Mutations in a minibinder against a CRAL-TRIO domain-containing protein

The target is a CRAL-TRIO domain-containing protein from a viral metagenome, possibly a single domain of it.

Target sequence: MCDLCRVNPNTHSFEKITEQRGTHVFYTSFQHILDYSHFPSVRNHIELGLAPVTGKPWAWIIDCKYLESKHLIQLHFAVQMIKYLRREHTRFLQNIYILNGGLLVNVALKTLMPFVDRTFYKSIIMIEGSRLDILMRLEGLGWSLKESEPIMNRLLSEYK

Starting minibinder sequence: MKDPFVIKVYLYDKKTGKKKRKEFRNDGPDLDDIAKALRKVFAFIEEFIKSNGDDDRRRKARVRVRRRRKGGELIRTIEIYID

In silico complex, binder last:
Amino acid sequence: MCDLCRVNPNTHSFEKITEQRGTHVFYTSFQHILDYSHFPSVRNHIELGLAPVTGKPWAWIIDCKYLESKHLIQLHFAVQMIKYLRREHTRFLQNIYILNGGLLVNVALKTLMPFVDRTFYKSIIMIEGSRLDILMRLEGLGWSLKESEPIMNRLLSEYK
Amino acid sequence: MKDPFVIKVYLYDKKTGKKKRKEFRNDGPDLDDIAKALRKVFAFIEEFIKSNGDDDRRRKARVRVRRRRKGGELIRTIEIYID
């Protein structure tokens, strides 16, 4: 647990939630996150969270349900994040699942695509809709019910 | 500026029939320059949505982005169709 989250557990969000075919799956929610714009502290939290799975495949579920459009003006943070992931995590990061990113996240990703390699962009999967829509999409991507259940339980709590 | 970067945005709201377009020019084509331009694009999209008087979730928007190089310019065309 990073020093900032030790003081306030809602400072950052990045935690392992399940495994999918040997891939360690991490989850992020913006519902209660206090620090959207300070990349070095977020990077430190991610590195601490990934330390136990060093050298192993991982994936990231980013739940944008509560990401407000006014916070999307933090595009320099998104650029720093993209650069970080490409530099440090290209080998083991398998997929990024963006839940309910909406119009502006979709525009941002598609506009930035020419500046990331095609393999990285293809690893990003956008899923829109209800908890049921998300479950059905994961099932279509090959997720078993056992693998998806921790995600569905978390979404039930998050999507009140 | 060596290779000017242009974002062309076309907005179409099928429910209201409203259409808007705007062009955004920037100094360079790198990732940071594109991010700067995207802030302006986001403001334009949000203003268009607000002006339509309908604050429904944007779940039914389709987005198409094309990239082209024309006459030494890097062009991104963003087409947004709101159902």

Every structure and effect described here is computed rather than measured.

1. With I49Q, predicted binding comes out stronger than for the starting design. Binder position 49, in helix 1, only grazes the target's Leu103, whether it holds isoleucine or glutamine. A polar amide may suit this marginal site, but the contacts do not explain the gain, and the binder's Arg39 even loses its hydrogen bond to target His76. This design becomes the running best.

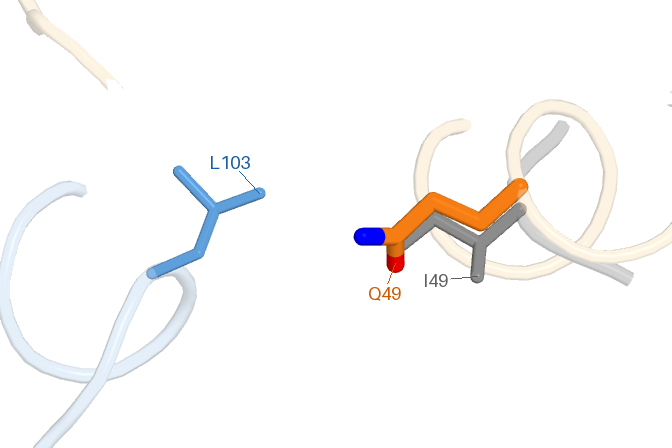
I49Q beside target Leu103, with the old side chain in gray, the new one in orange and the target in blue. Dashes in these pictures mark polar contacts in a single prediction; the discussion ignores those that don't recur across predictions.

2. In silico, the L31Q variant's affinity declines relative to the running best. Leu31, in binder helix 1, lies against the target's Val79, Lys83, Leu112 and Phe115, whereas glutamine makes no lasting contact. The binder's Ile34, Leu38 and Phe42 each lose a hydrophobic partner too. This largely nonpolar patch appears to need a nonpolar side chain to anchor the helix, and Leu31 stays.

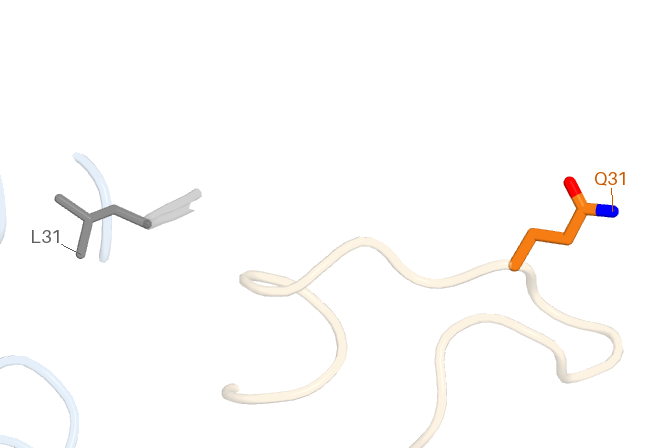
L31Q, with the old binder laid onto the new pose and no target residue close enough to be drawn.

3. The I34F variant is predicted to bring neither gain nor loss. Ile34, in binder helix 1, rests on the target's Leu112 and Phe115, while the larger phenylalanine meets Thr111 instead. Further along the helix, Ile45 picks up target Val107. The contacts gained may roughly offset those lost, and the mutation is not carried forward.

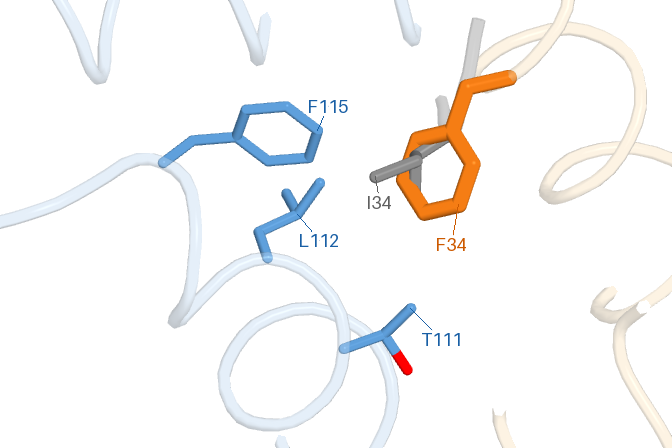
I34F with target Thr111, Leu112 and Phe115.

4. A35Y is likely a setback. The small Ala35 of binder helix 1 sits against target Leu75, and tyrosine trades this contact for one with His76. In binder strand 4, Ile78 leaves target Val107 while Ile82 gains target Leu103. These distant changes suggest that the bulky ring shifts how the binder is seated, and alanine is retained.

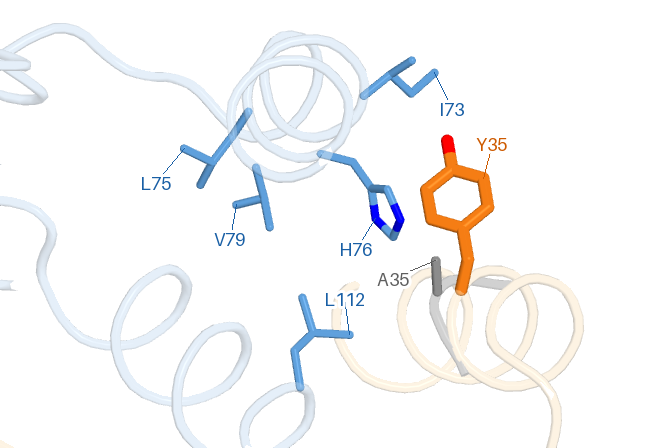
A35Y with target Ile73, Leu75, His76, Val79 and Leu112.

5. With V63I+R67V+I80L, predicted binding comes out far weaker than for the running best. In binder strand 3, Val63 contacts the target's Asn106, Val107 and Lys110 and makes a backbone hydrogen bond to Lys110, while Arg67 touches target Pro114 and hydrogen-bonds to its backbone. Ile80, in strand 4, covers target Leu103 and Val107. The variant cannot be placed reliably on the target, so its contacts are unknown. Valine cannot reproduce arginine's side-chain hydrogen bonding, but no single mutation can be blamed, and all three are discarded.

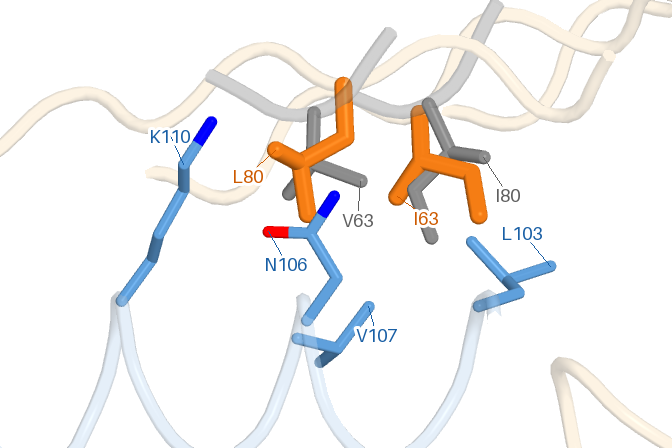
I80L and V63I, with the variant laid onto the earlier design's pose beside target Leu103, Asn106, Val107 and Lys110.

6. In silico, the I34V variant's affinity improves over the running best. Valine keeps both of isoleucine's target partners, Leu112 and Phe115, with one carbon fewer. The smaller branched side chain may let helix 1 settle more comfortably, although the unchanged contacts offer no direct explanation. I34V joins I49Q in the running best.

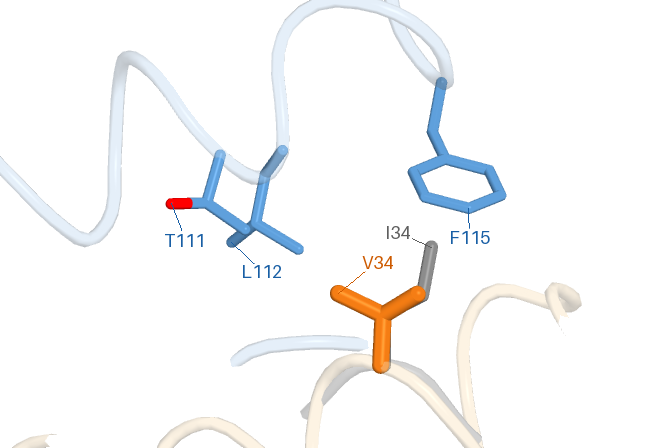
I34V with target Thr111, Leu112 and Phe115.

7. The R39E+F42L+I80V variant is predicted to bind the target better. In binder helix 1, Arg39 only brushes the target's Ile73 and Leu75, whereas Glu39 lies along Ile73, Gln74 and Leu75 and hydrogen-bonds to the backbone of Leu75 and His76. A carboxylate is well suited to accepting such bonds from backbone NH groups. Leu42 keeps phenylalanine's contacts with target Leu104 and Val107 but exchanges Leu72 and Ala108 for Leu75. In strand 4, Val80 retains target Leu103 and releases Val107, and the binder's Arg76 loses a hydrogen bond to the backbone of target Thr111. The credit cannot be divided among the mutations, and all three enter the running best.

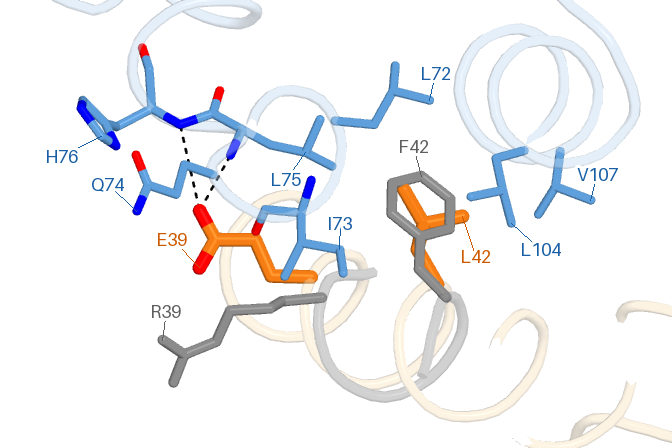
F42L and R39E with target Leu72, Ile73, Gln74, Leu75, His76, Leu104 and Val107.

8. E46L+R67H+V80I is likely a step backward. In binder helix 1, Leu46 replaces glutamate's hydrogen bond to target Ser69 with packing against Ser69 and Leu104. The shorter His67 fails to hold target Pro114, and Ile80 touches target Val107 in place of Leu103. The binder's Leu31, Val63 and Ile78 also lose their respective contacts with target Phe115, Asn106 and Val107. The losses are widespread and their source is not isolated, so the whole set is dropped.

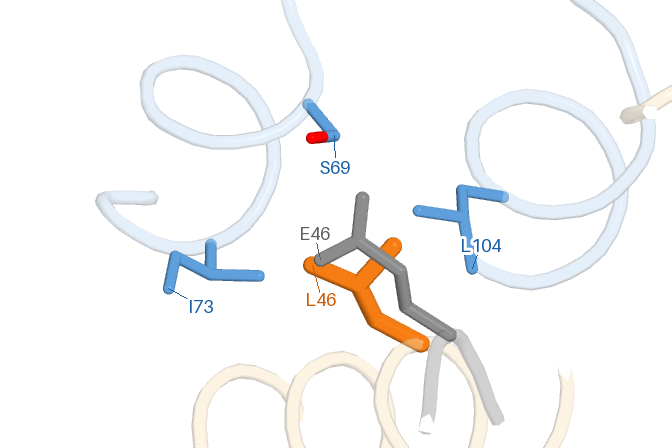
E46L with target Ser69, Ile73 and Leu104.

9. With A43R, predicted binding comes out about equal to that of the running best. Ala43, in binder helix 1, scarcely reaches target Ile73, and arginine lies against it without forming a hydrogen bond or salt bridge. The position seems peripheral enough to accept a long, charged side chain without profiting from it. Alanine stays.

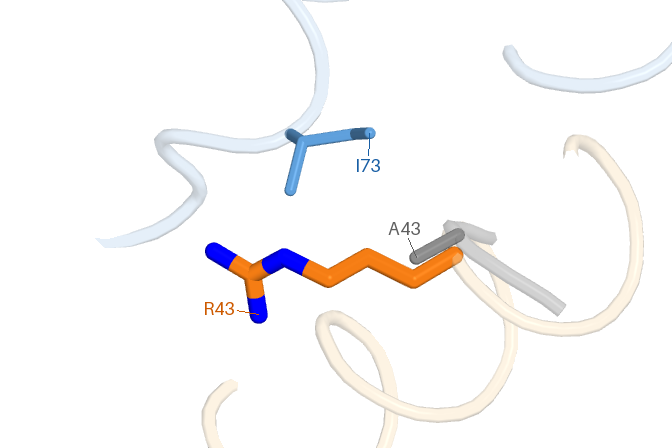
A43R beside target Ile73.

10. In silico, the E39Q variant's affinity falls below that of the running best. Glutamine touches target Ile73 and hydrogen-bonds to its backbone, but gives up glutamate's contact with Gln74 and its bonds to the Leu75 and His76 backbone. Elsewhere, binder Arg76 regains its bond to target Thr111 but leaves Phe115, binder Leu31 leaves target Leu112, and the salt bridge from binder Asp32 to target Lys83 breaks. Since glutamine and glutamate are almost the same size, the result points to the carboxylate itself, and Glu39 is kept.

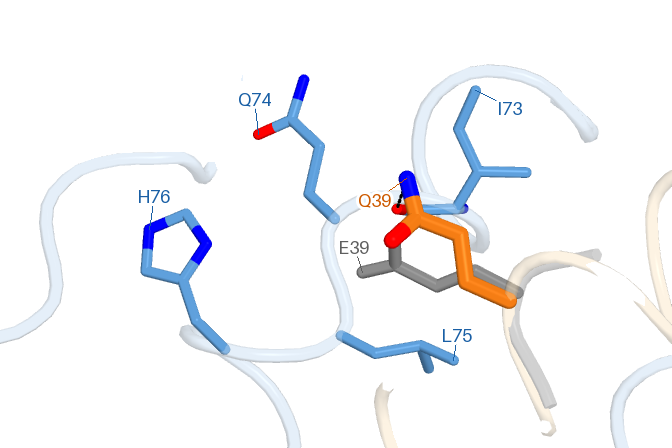
E39Q with target Ile73, Gln74, Leu75 and His76.

11. The E39F+Q49N+R67E variant is predicted to bind the target far worse. Phe39 covers the target from Leu72 to Leu75, but its ring cannot make glutamate's hydrogen bonds. Gln49 rests on target Leu103 in the running best, and the shorter Asn49 hardly reaches it. Glu67 reverses the charge at its position and loses target Pro114. Binder Leu31 also trades target Leu112 and Phe115 for target Ile82. Any of the mutations could contribute to the decline, and none is adopted.

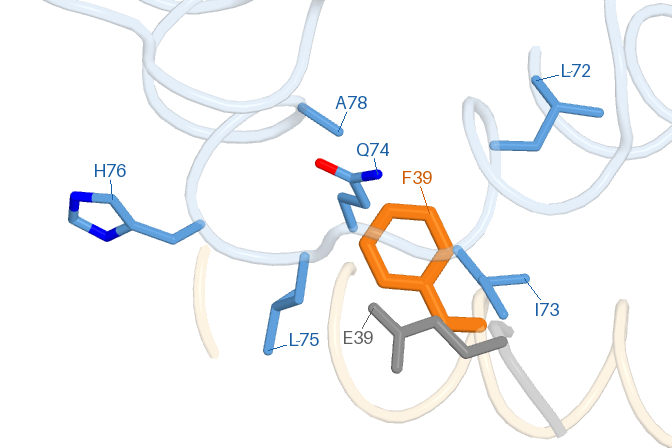
E39F with target Leu72, Ile73, Gln74, Leu75, His76 and Ala78.

12. A43G+V65Q+R67L is likely a major setback. Gly43 gives up alanine's faint contact with target Ile73, and glycine tends to destabilize helices. In binder strand 3, Gln65 lies against target Lys110 as valine does, but Leu67 has no stable partner. The binder's Arg76 picks up the vacated Pro114, while its Glu39 loses the bond to the target's His76 backbone. A looser helix and the loss of Arg67 are both plausible causes, and the set is rejected.

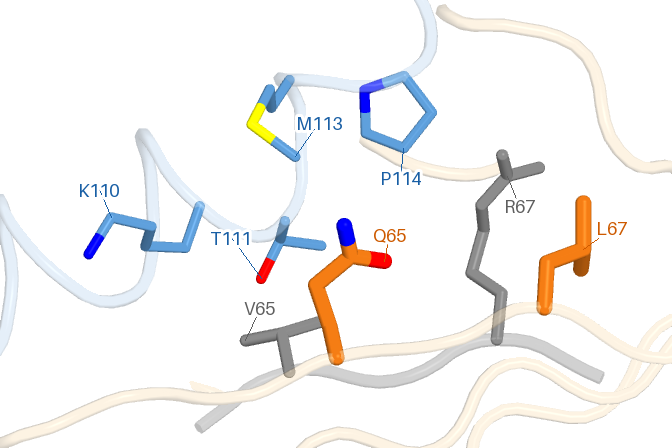
V65Q and R67L with target Lys110, Thr111, Met113 and Pro114.

13. With V34W, predicted binding comes out weaker than for the running best. Val34 touches only target Phe115 in that design, whereas tryptophan also reaches the target's Val79, Ile82, Ala108, Thr111 and Leu112 and hydrogen-bonds to Thr111. However, binder Glu39 loses its bond to target His76, and binder Arg76 leaves Phe115. Phenylalanine is tolerated here in an earlier background, but the still larger indole may gain its contacts at the expense of the surrounding fit. Valine remains.

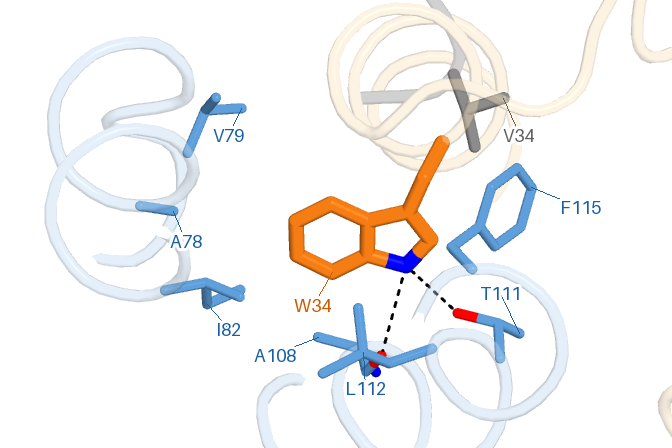
V34W with target Ala78, Val79, Ile82, Ala108, Thr111, Leu112 and Phe115.

14. In silico, the L42V variant's affinity drops far below that of the running best. Binder Leu42 spans the target's Leu75, Leu104 and Val107, but valine reaches only Leu104. Although binder Glu46 gains a contact with Leu104, Glu39 loses target Ile73 and both backbone hydrogen bonds. Valine is probably too short to fill this hydrophobic site, and its branching near the backbone is less favorable in a helix. Leucine is retained.

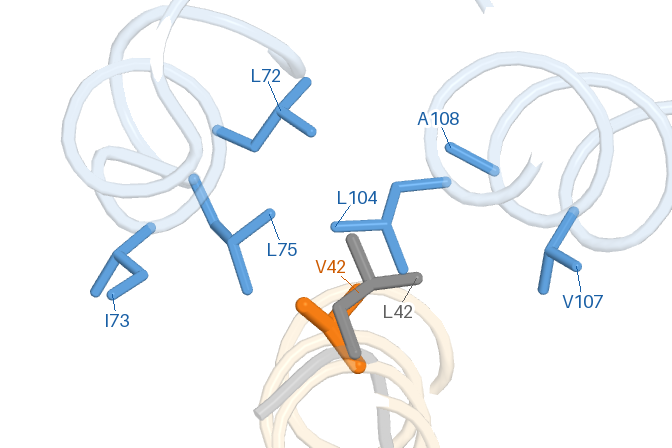
L42V with target Leu72, Ile73, Leu75, Leu104, Val107 and Ala108.

15. The I78V variant is predicted to bind the target worse. Either side chain, projecting from binder strand 4, contacts target Val107, so the local contacts do not account for the loss. Further away, binder Phe5 gains target Phe115, while Glu39 loses target Ile73 and the bond to His76. Isoleucine's extra carbon may help hold the binder at the angle these contacts require, and Ile78 stays.

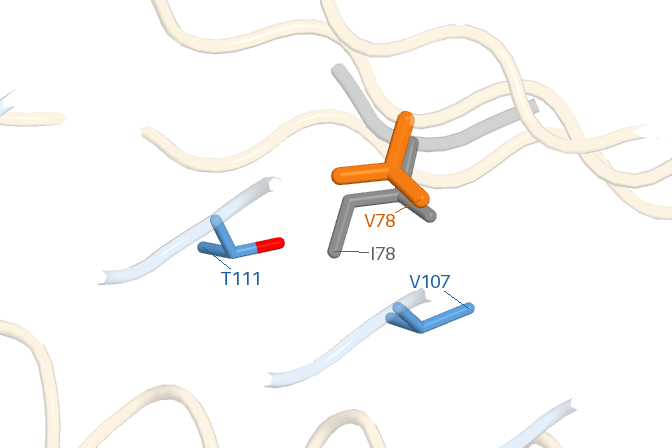
I78V with target Val107 and Thr111.

16. R67V is likely a change for the worse. The long Arg67 side chain extends from binder strand 3 to target Pro114, which valine does not hold. Binder Glu39 loses its bond to His76, and a new bond from binder Arg57 to the backbone of target Lys65 does not appear to compensate. Tested alone, this mutation suggests that losing arginine contributes to the decline of the combinations that replace it. Arg67 is kept.

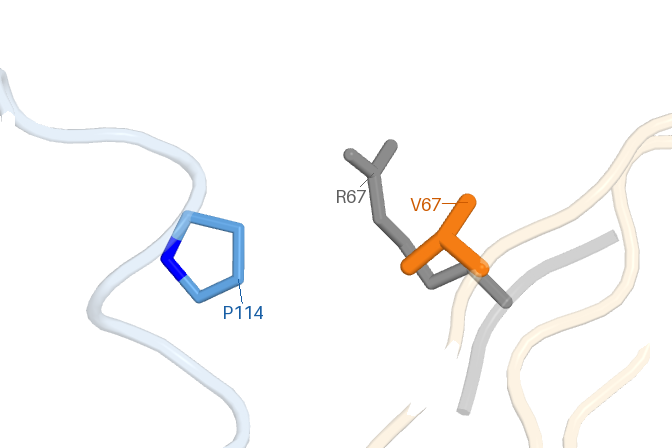
R67V beside target Pro114.

17. With L42M, predicted binding comes out far weaker than for the running best. Methionine keeps target Leu104 but exchanges Leu75 and Val107 for Leu72 and Ala108, and binder Arg76 loses target Phe115. Like valine, methionine is hydrophobic yet misses Leu75 and Val107, which suggests that shape matters here as well as nonpolar character. Leucine stays.

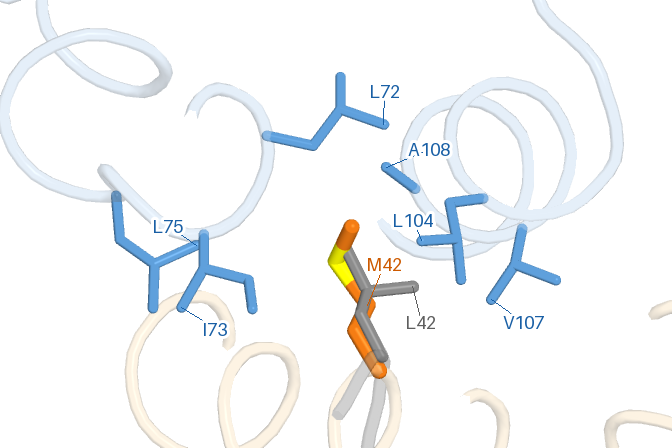
L42M with target Leu72, Ile73, Leu75, Leu104, Val107 and Ala108.

The best design overall is design 7, which carries I34V+R39E+F42L+I49Q+I80V. It is predicted to bind far better than the starting design, with a confidently modelled interface.

Final sequence: MKDPFVIKVYLYDKKTGKKKRKEFRNDGPDLDDVAKALEKVLAFIEEFQKSNGDDDRRRKARVRVRRRRKGGELIRTIEVYID

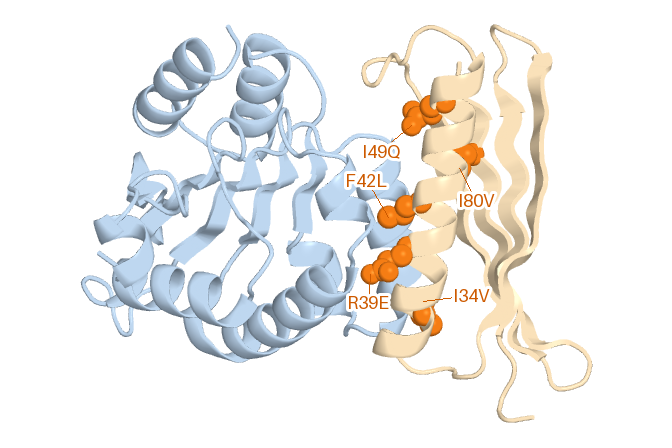
The final complex, with the target in pale blue, the binder in pale orange and the side chains that differ from the start as orange spheres.

For this target, the predictions favor a binder helix with closely fitted aliphatic side chains. Leu31 covers the target's Val79, Leu112 and Phe115, a small Val34 meets Phe115, and Leu42 spans Leu75, Leu104 and Val107. They also favor a carboxylate at binder position 39, facing the target's Leu75 and His76 backbone, and glutamine over isoleucine at 49. On the binder's strands, they favor the long Arg67 against target Pro114 and isoleucine at 78 against Val107. Binder Asp32, Leu38, Ile45, Glu46 and Val63 also carry the modelled interface, although none is tested alone.

The predictions disfavor glutamine at binder positions 31 and 39, tryptophan at 34, tyrosine at 35, methionine at 42, and shortening to valine at 42, 67 or 78. They give no reward for bulk alone, and several weaker designs add local contacts while losing others across the interface.